Researcher: The target is the phage regulatory protein CII (CP76) from Halomonas, possibly just one domain of it, and the binder is a nanobody.

Target sequence: MSKRWPTSKERAEREILPLNLALYHAARDYLGGGKAIAAIYGLPATTLQHRLNPNAENHKLTIDDLEHVLEATRDPRILDSLLALVPGAHWFEYQEATNECSEQHLLNSVANLSSQVSELLTRISEHRRDGKYHDHEKAELEKLKGQLFGAVQALLVCAQQFDGEVSHG

Starting design: QVQLVESGGGLVQAGGSLRLSCAASGYTFSNYQYGWYRQAPGKERELVAGISWNPSLIYYADSVKGRFTISRDNAKNTVYLQMNSLKPEDTAVYYCAAPVPGRYPKYYWGQGTQVTVSS

How does this design sit on the target?

Modeller: No experimental data stand behind the structures or the binding outcomes here; both are predictions. Residues are numbered sequentially along each chain, without an antibody scheme.

The nanobody gathers around a target loop carrying Tyr30 and Leu31. Its framework residues Tyr37 and Leu47, along with Tyr107 of CDR3, lie against that leucine. Gln33 of CDR1 touches both loop residues and hydrogen-bonds to the leucine's backbone.

CDR2 covers the neighbouring helices. Its Ser52 hydrogen-bonds to target Tyr30 and the Ala72 backbone, while Trp53 bonds to the backbone of target Glu71 and leans on Arg74. Binder Leu57 meets target Ile40 and Glu71, and binder Tyr59 covers target Ala36 and Ala39.

Researcher: What does Leu57→Phe do in CDR2?

Modeller: Predicted affinity falls. Leucine fits against target Ile40 and Glu71, but with phenylalanine the nanobody cannot be placed reliably. Both side chains are hydrophobic, so the trouble may be the size and flat shape of the ring.

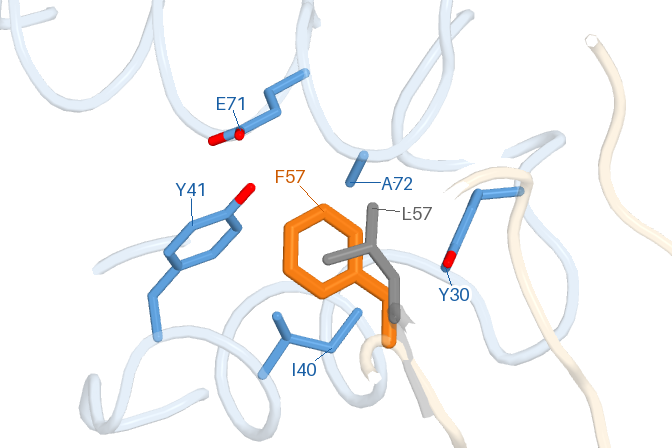
Leu57→Phe, with the old side chain in gray, the new one in orange, and target Tyr30, Ile40, Tyr41, Glu71 and Ala72 in blue. Dashes in these pictures mark polar contacts in a single prediction; the discussion ignores those that don't recur across predictions.

Researcher: And Gln33→Trp/Leu57→Trp?

Modeller: That variant ranks worse than the starting design and has no dependable pose. Bulky indoles replace both the glutamine that bonds to the target's Leu31 backbone and the leucine beside its Ile40. Crowding is plausible, though neither swap can be blamed alone.

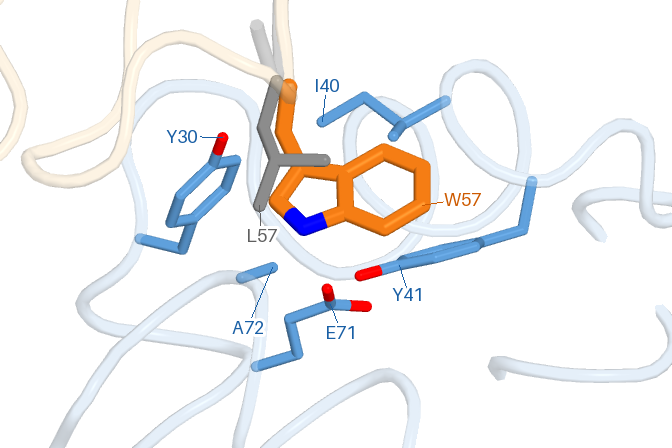
Leu57→Trp, overlaid on the starting pose near target Ile40, Tyr41 and Glu71.

Researcher: What about Ile58→Leu, next door?

Modeller: It is less likely to bind, by the model. The isoleucine only grazes target Ile40, and the variant's position is uncertain, so contacts don't explain this. Moving the side chain's branch point might change how CDR2 is supported.

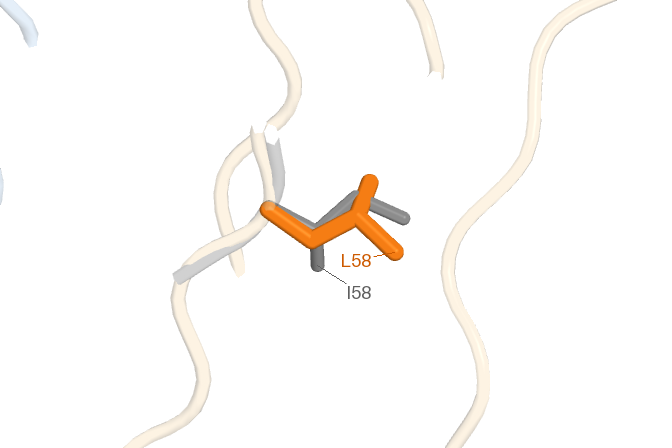
Ile58→Leu on the starting pose, with no target residue close enough to draw.

Researcher: How does Trp53→Asp fare?

Modeller: It ranks worse. Tryptophan offers a hydrogen bond to the target's Glu71 backbone and a broad face for its Arg74. Aspartate could in principle pair with that arginine, but no convincing complex emerges, suggesting that charge cannot stand in for the ring here.

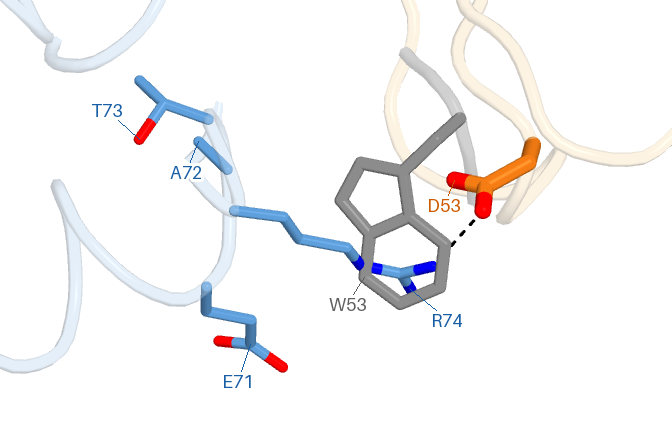
Trp53→Asp beside target Glu71, Ala72, Thr73 and Arg74.

Researcher: And Asn54→Gln, also in CDR2?

Modeller: Predicted affinity falls, so the starting design is still the current lead. Asparagine makes only marginal contact with target Glu71. Glutamine carries the same amide one carbon farther out, yet leaves the placement unresolved. The contacts offer no clear reason.

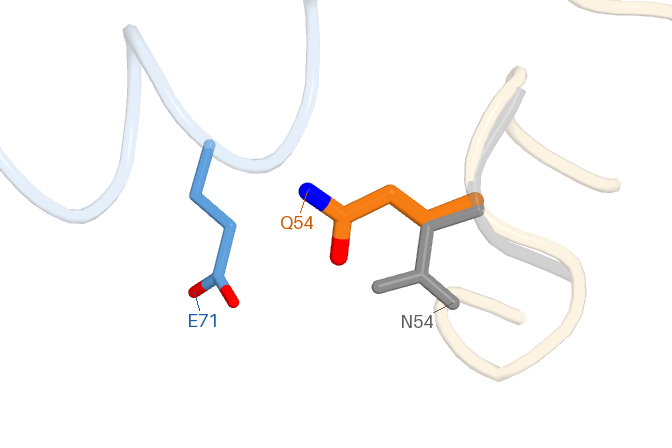
Asn54→Gln, superimposed on the starting pose near target Glu71.

Researcher: What happens with Gln33→Ser/Arg103→Tyr?

Modeller: Predicted affinity rises sharply, and this becomes the current lead. The smaller serine still touches target Tyr30 but gives up Leu31. In CDR3, the arginine has no steady partner, whereas tyrosine rests against target Pro6 and Glu10.

The pose also shifts, bringing binder Tyr59 onto target Ile40, binder Val100 onto target Trp5, and binder Pro101 onto target Asp75. Serine may give the nanobody room to settle while tyrosine adds surface, but their contributions can't be separated.

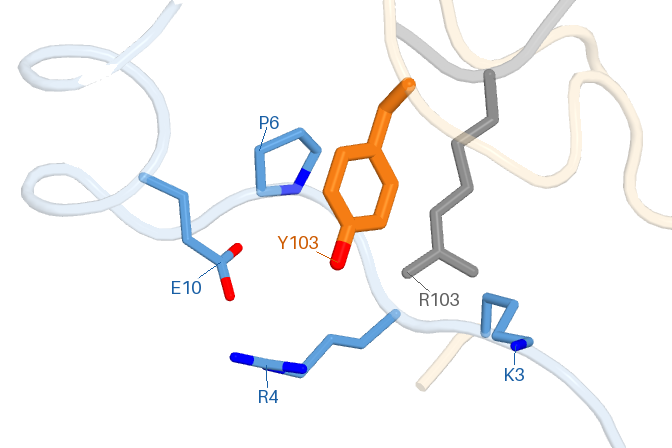
Arg103→Tyr, with the old binder laid onto the new pose near target Lys3, Arg4, Pro6 and Glu10.

Researcher: With both swaps carried forward, what does Gly35→Arg do?

Modeller: It ranks far worse. This CDR1 glycine just brushes target Leu31, and with arginine no binding arrangement stands out. A long, charged side chain probably fits poorly beside that hydrophobic leucine.

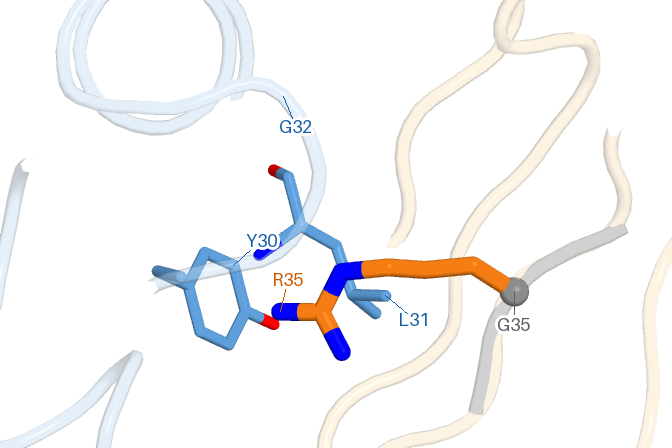
Gly35→Arg on the current lead's pose, near target Tyr30, Leu31 and Gly32.

Researcher: And Ser30→Arg/Gly102→Trp?

Modeller: That variant is much less likely to bind, by the model. In the lead, Ser30 of CDR1 skims target Arg74 and Glu96, and Gly102 of CDR3 skims target Arg14, Asp29, Asp75 and Arg77. The new contacts can't be determined. Repulsion between arginines, tryptophan's bulk or the loss of glycine's flexibility could each contribute.

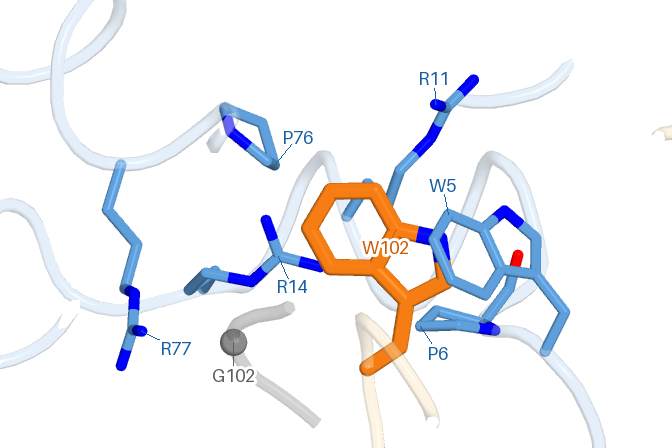
Gly102→Trp, overlaid on the lead's pose among target Trp5, Arg11, Arg14 and Arg77.

Researcher: What about Tyr107→Thr in CDR3?

Modeller: Predicted affinity falls. In the lead, this tyrosine lies against target Leu31 and hydrogen-bonds to the backbone of Asp29, Tyr30 and Leu31. Threonine also has a hydroxyl but makes no lasting contact, presumably because it is too short.

Binder Tyr32 and Val100 lose target Trp5 as well. The binder's Gly102 backbone gains a bond to target Asp75, and its Tyr103 picks up target Pro76 and Asp80, apparently without making up the loss.

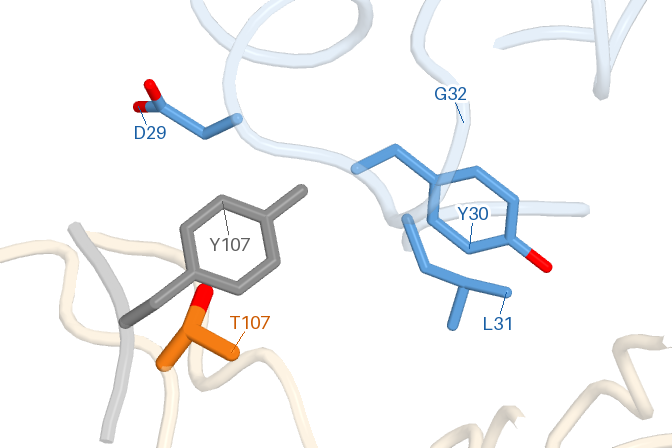
Tyr107→Thr beside target Asp29, Tyr30, Leu31 and Gly32.

Researcher: How does Gly50→Asn/Tyr108→Glu compare?

Modeller: It ranks far below the lead. Gly50 of CDR2 sits at the edge of target Leu31, while Tyr108 of CDR3 lies along target Lys3 and Arg4, bonding to the latter's backbone. Glutamate might seem suited to those basic residues, but the variant has no credible pose. Either losing the ring or filling the space beside the leucine could be responsible.

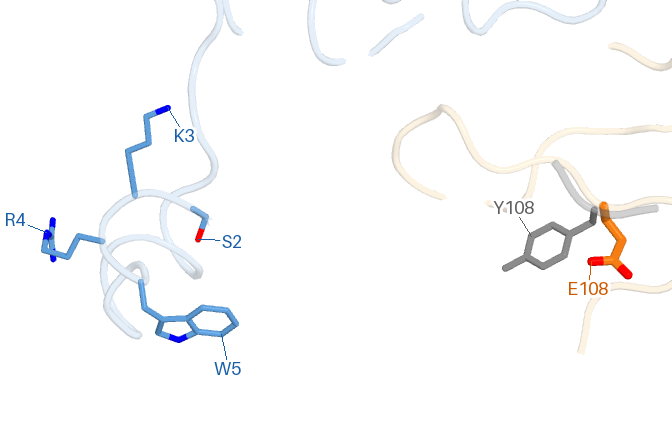
Tyr108→Glu near target Ser2, Lys3, Arg4 and Trp5.

Researcher: And Ser33→Phe/Pro101→Leu?

Modeller: Predicted affinity falls steeply. The serine touches target Tyr30 and the proline touches target Asp75, but their replacements can't be located with confidence. Phenylalanine may overfill position 33, and leucine removes proline's restraint on CDR3. The earlier tryptophan at 33 also comes with another swap, so the case against bulk there is only suggestive.

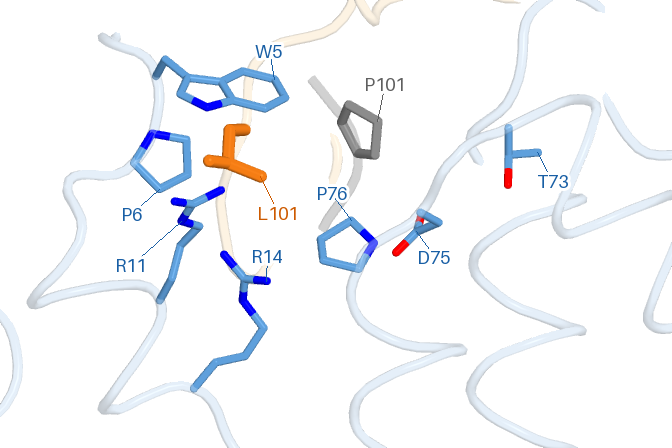
Pro101→Leu on the lead's pose, near target Arg14, Thr73, Asp75 and Pro76.

Researcher: What comes of Tyr34→Trp/Pro105→Ala?

Modeller: By the model, binding is far less likely. Tyr34 of CDR1 hardly reaches target Leu31, and Pro105 of CDR3 rests on target Lys3. With no trustworthy complex for the variant, I can only suggest that a larger ring or a looser backbone disturbs the binding loops.

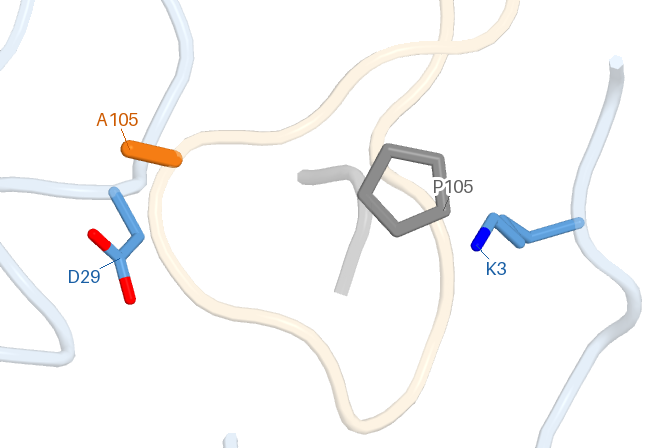
Pro105→Ala, superimposed on the lead's pose near target Lys3 and Asp29.

Researcher: And Gly35→Asp/Tyr103→Asp?

Modeller: The variant ranks far worse, and its position is undefined. One aspartate would put charge beside target Leu31. The other replaces the ring lying on target Pro6 and Glu10, and could repel that glutamate. Either might account for the result.

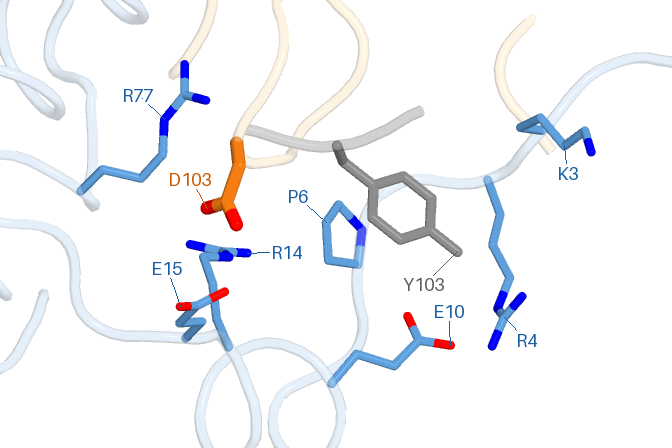
Tyr103→Asp on the lead's pose, near target Pro6, Glu10, Arg14 and Glu15.

Researcher: What does Asn31→Asp do in CDR1?

Modeller: It is more likely to bind, by the model, and becomes the current lead. The asparagine's hydrogen bond to target Arg74 turns into a salt bridge. Aspartate is nearly the same size, so it probably adds attraction without needing more room. Elsewhere, new hydrogen bonds join the binder's Gly102 backbone to target Asp75 and its Tyr103 to target Asp80.

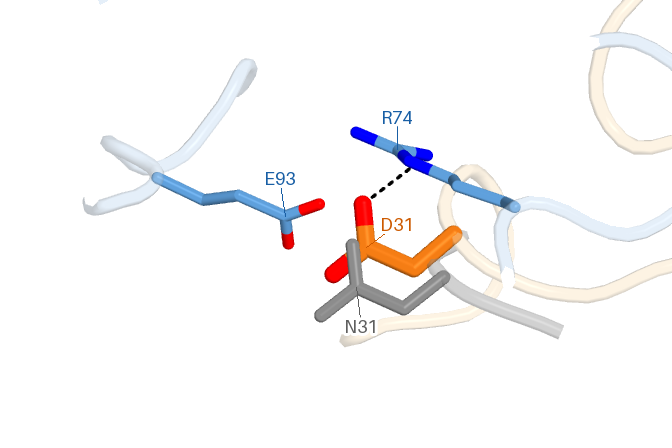
Asn31→Asp with target Arg74 and Glu93.

Researcher: Building on that, what about Tyr34→His/Leu57→Phe?

Modeller: There is a large fall in predicted affinity, and no settled pose. The tyrosine has only glancing contact with target Leu31, but the leucine nestles against target Ile40, Tyr41 and Glu71. Phenylalanine at 57 is unfavorable alone in the starting design, so it is a reasonable suspect, though histidine may add to the cost.

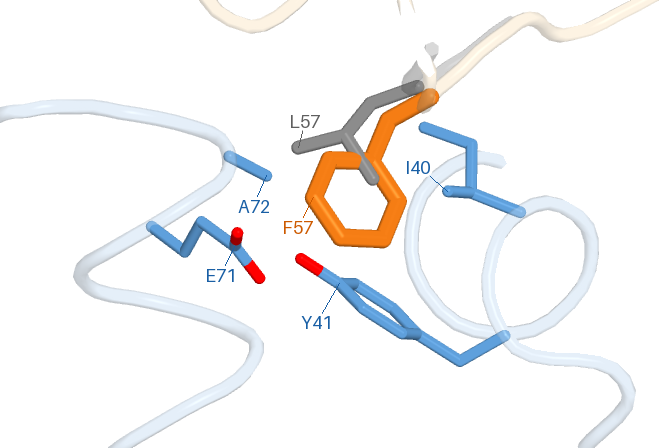
Leu57→Phe, overlaid on the lead's pose beside target Ile40, Tyr41, Glu71 and Ala72.

Researcher: And Ser52→Asn/Pro99→Tyr?

Modeller: It ranks better and takes over as the current lead. In the preceding lead, Ser52 bonds to the target's Ala72 backbone; asparagine keeps that bond and also reaches target Tyr30. In CDR3, Pro99 touches only target Leu31, whereas tyrosine spreads across Asp29, Tyr30 and Leu31.

The pose shifts too. Binder Ser33 gains a hydrogen bond to target Tyr30, binder Pro101 moves from target Asp75 to Arg74, and binder Tyr103 meets target Pro76. The bonds from binder Asn54 to target Glu71 and from binder Gly102 to target Asp75 disappear. Fuller coverage of the target loop may outweigh those losses, but the credit belongs to the pair.

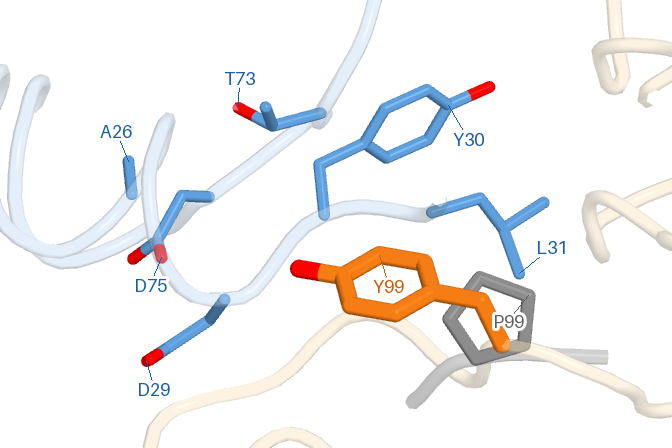
Pro99→Tyr near target Ala26, Asp29, Tyr30 and Leu31.

Researcher: With those kept, how does Gly35→His fare?

Modeller: Predicted affinity falls. Histidine does lie against target Tyr30 and Leu31, where glycine scarcely reaches the leucine. However, binder Ser33 loses its hold on target Tyr30, hydrogen bond included, and binder Leu47 loses target Leu31. The ring seems to displace its neighbours. Together with the arginine and aspartate variants, this suggests there is little room at position 35.

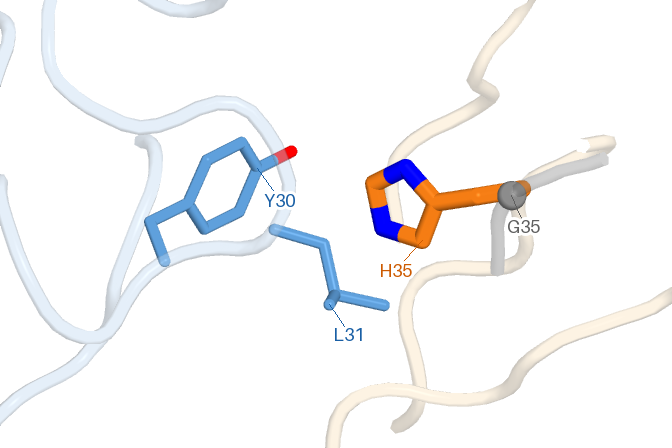
Gly35→His beside target Tyr30 and Leu31.

Researcher: Which design is best overall?

Modeller: The one carrying Asn31→Asp/Gln33→Ser/Ser52→Asn/Pro99→Tyr/Arg103→Tyr. It ranks far better than the start, and its predicted interface is moderately confident.

Final design: QVQLVESGGGLVQAGGSLRLSCAASGYTFSDYSYGWYRQAPGKERELVAGINWNPSLIYYADSVKGRFTISRDNAKNTVYLQMNSLKPEDTAVYYCAAYVPGYYPKYYWGQGTQVTVSS

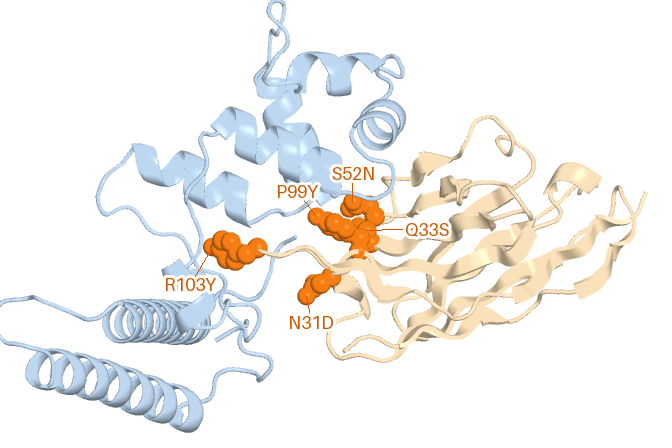
The whole final complex, with the target in pale blue, the binder in pale orange and the side chains that differ from the start as orange spheres.

Researcher: So what does this target want from a binder?

Modeller: The predictions favor surrounding the target's Asp29 to Leu31 loop with aromatic and hydrophobic side chains: binder Tyr37, Leu47, Tyr99 and Tyr107, the last long enough to bond to the loop's backbone. Compact polar residues, Ser33 and Asn52, supply hydrogen bonds to target Tyr30.

Around that core, they favor binder Trp53 against target Arg74, binder Leu57 and Tyr59 on the helix bearing target Ile40, and binder Tyr103 bonding to target Arg14 and Asp80. The support for positions 33, 52, 99 and 103 comes from paired swaps. Aspartate at binder position 31 is favored on its own, although its salt bridge is not among the final pose's main contacts.

The predictions disfavor aromatic rings at binder position 57, short replacements for Trp53 or Tyr107, and bulk or charge in place of Gly35. Even conservative swaps at 54 and 58 rank worse, so a residue that makes little contact is not necessarily free to change.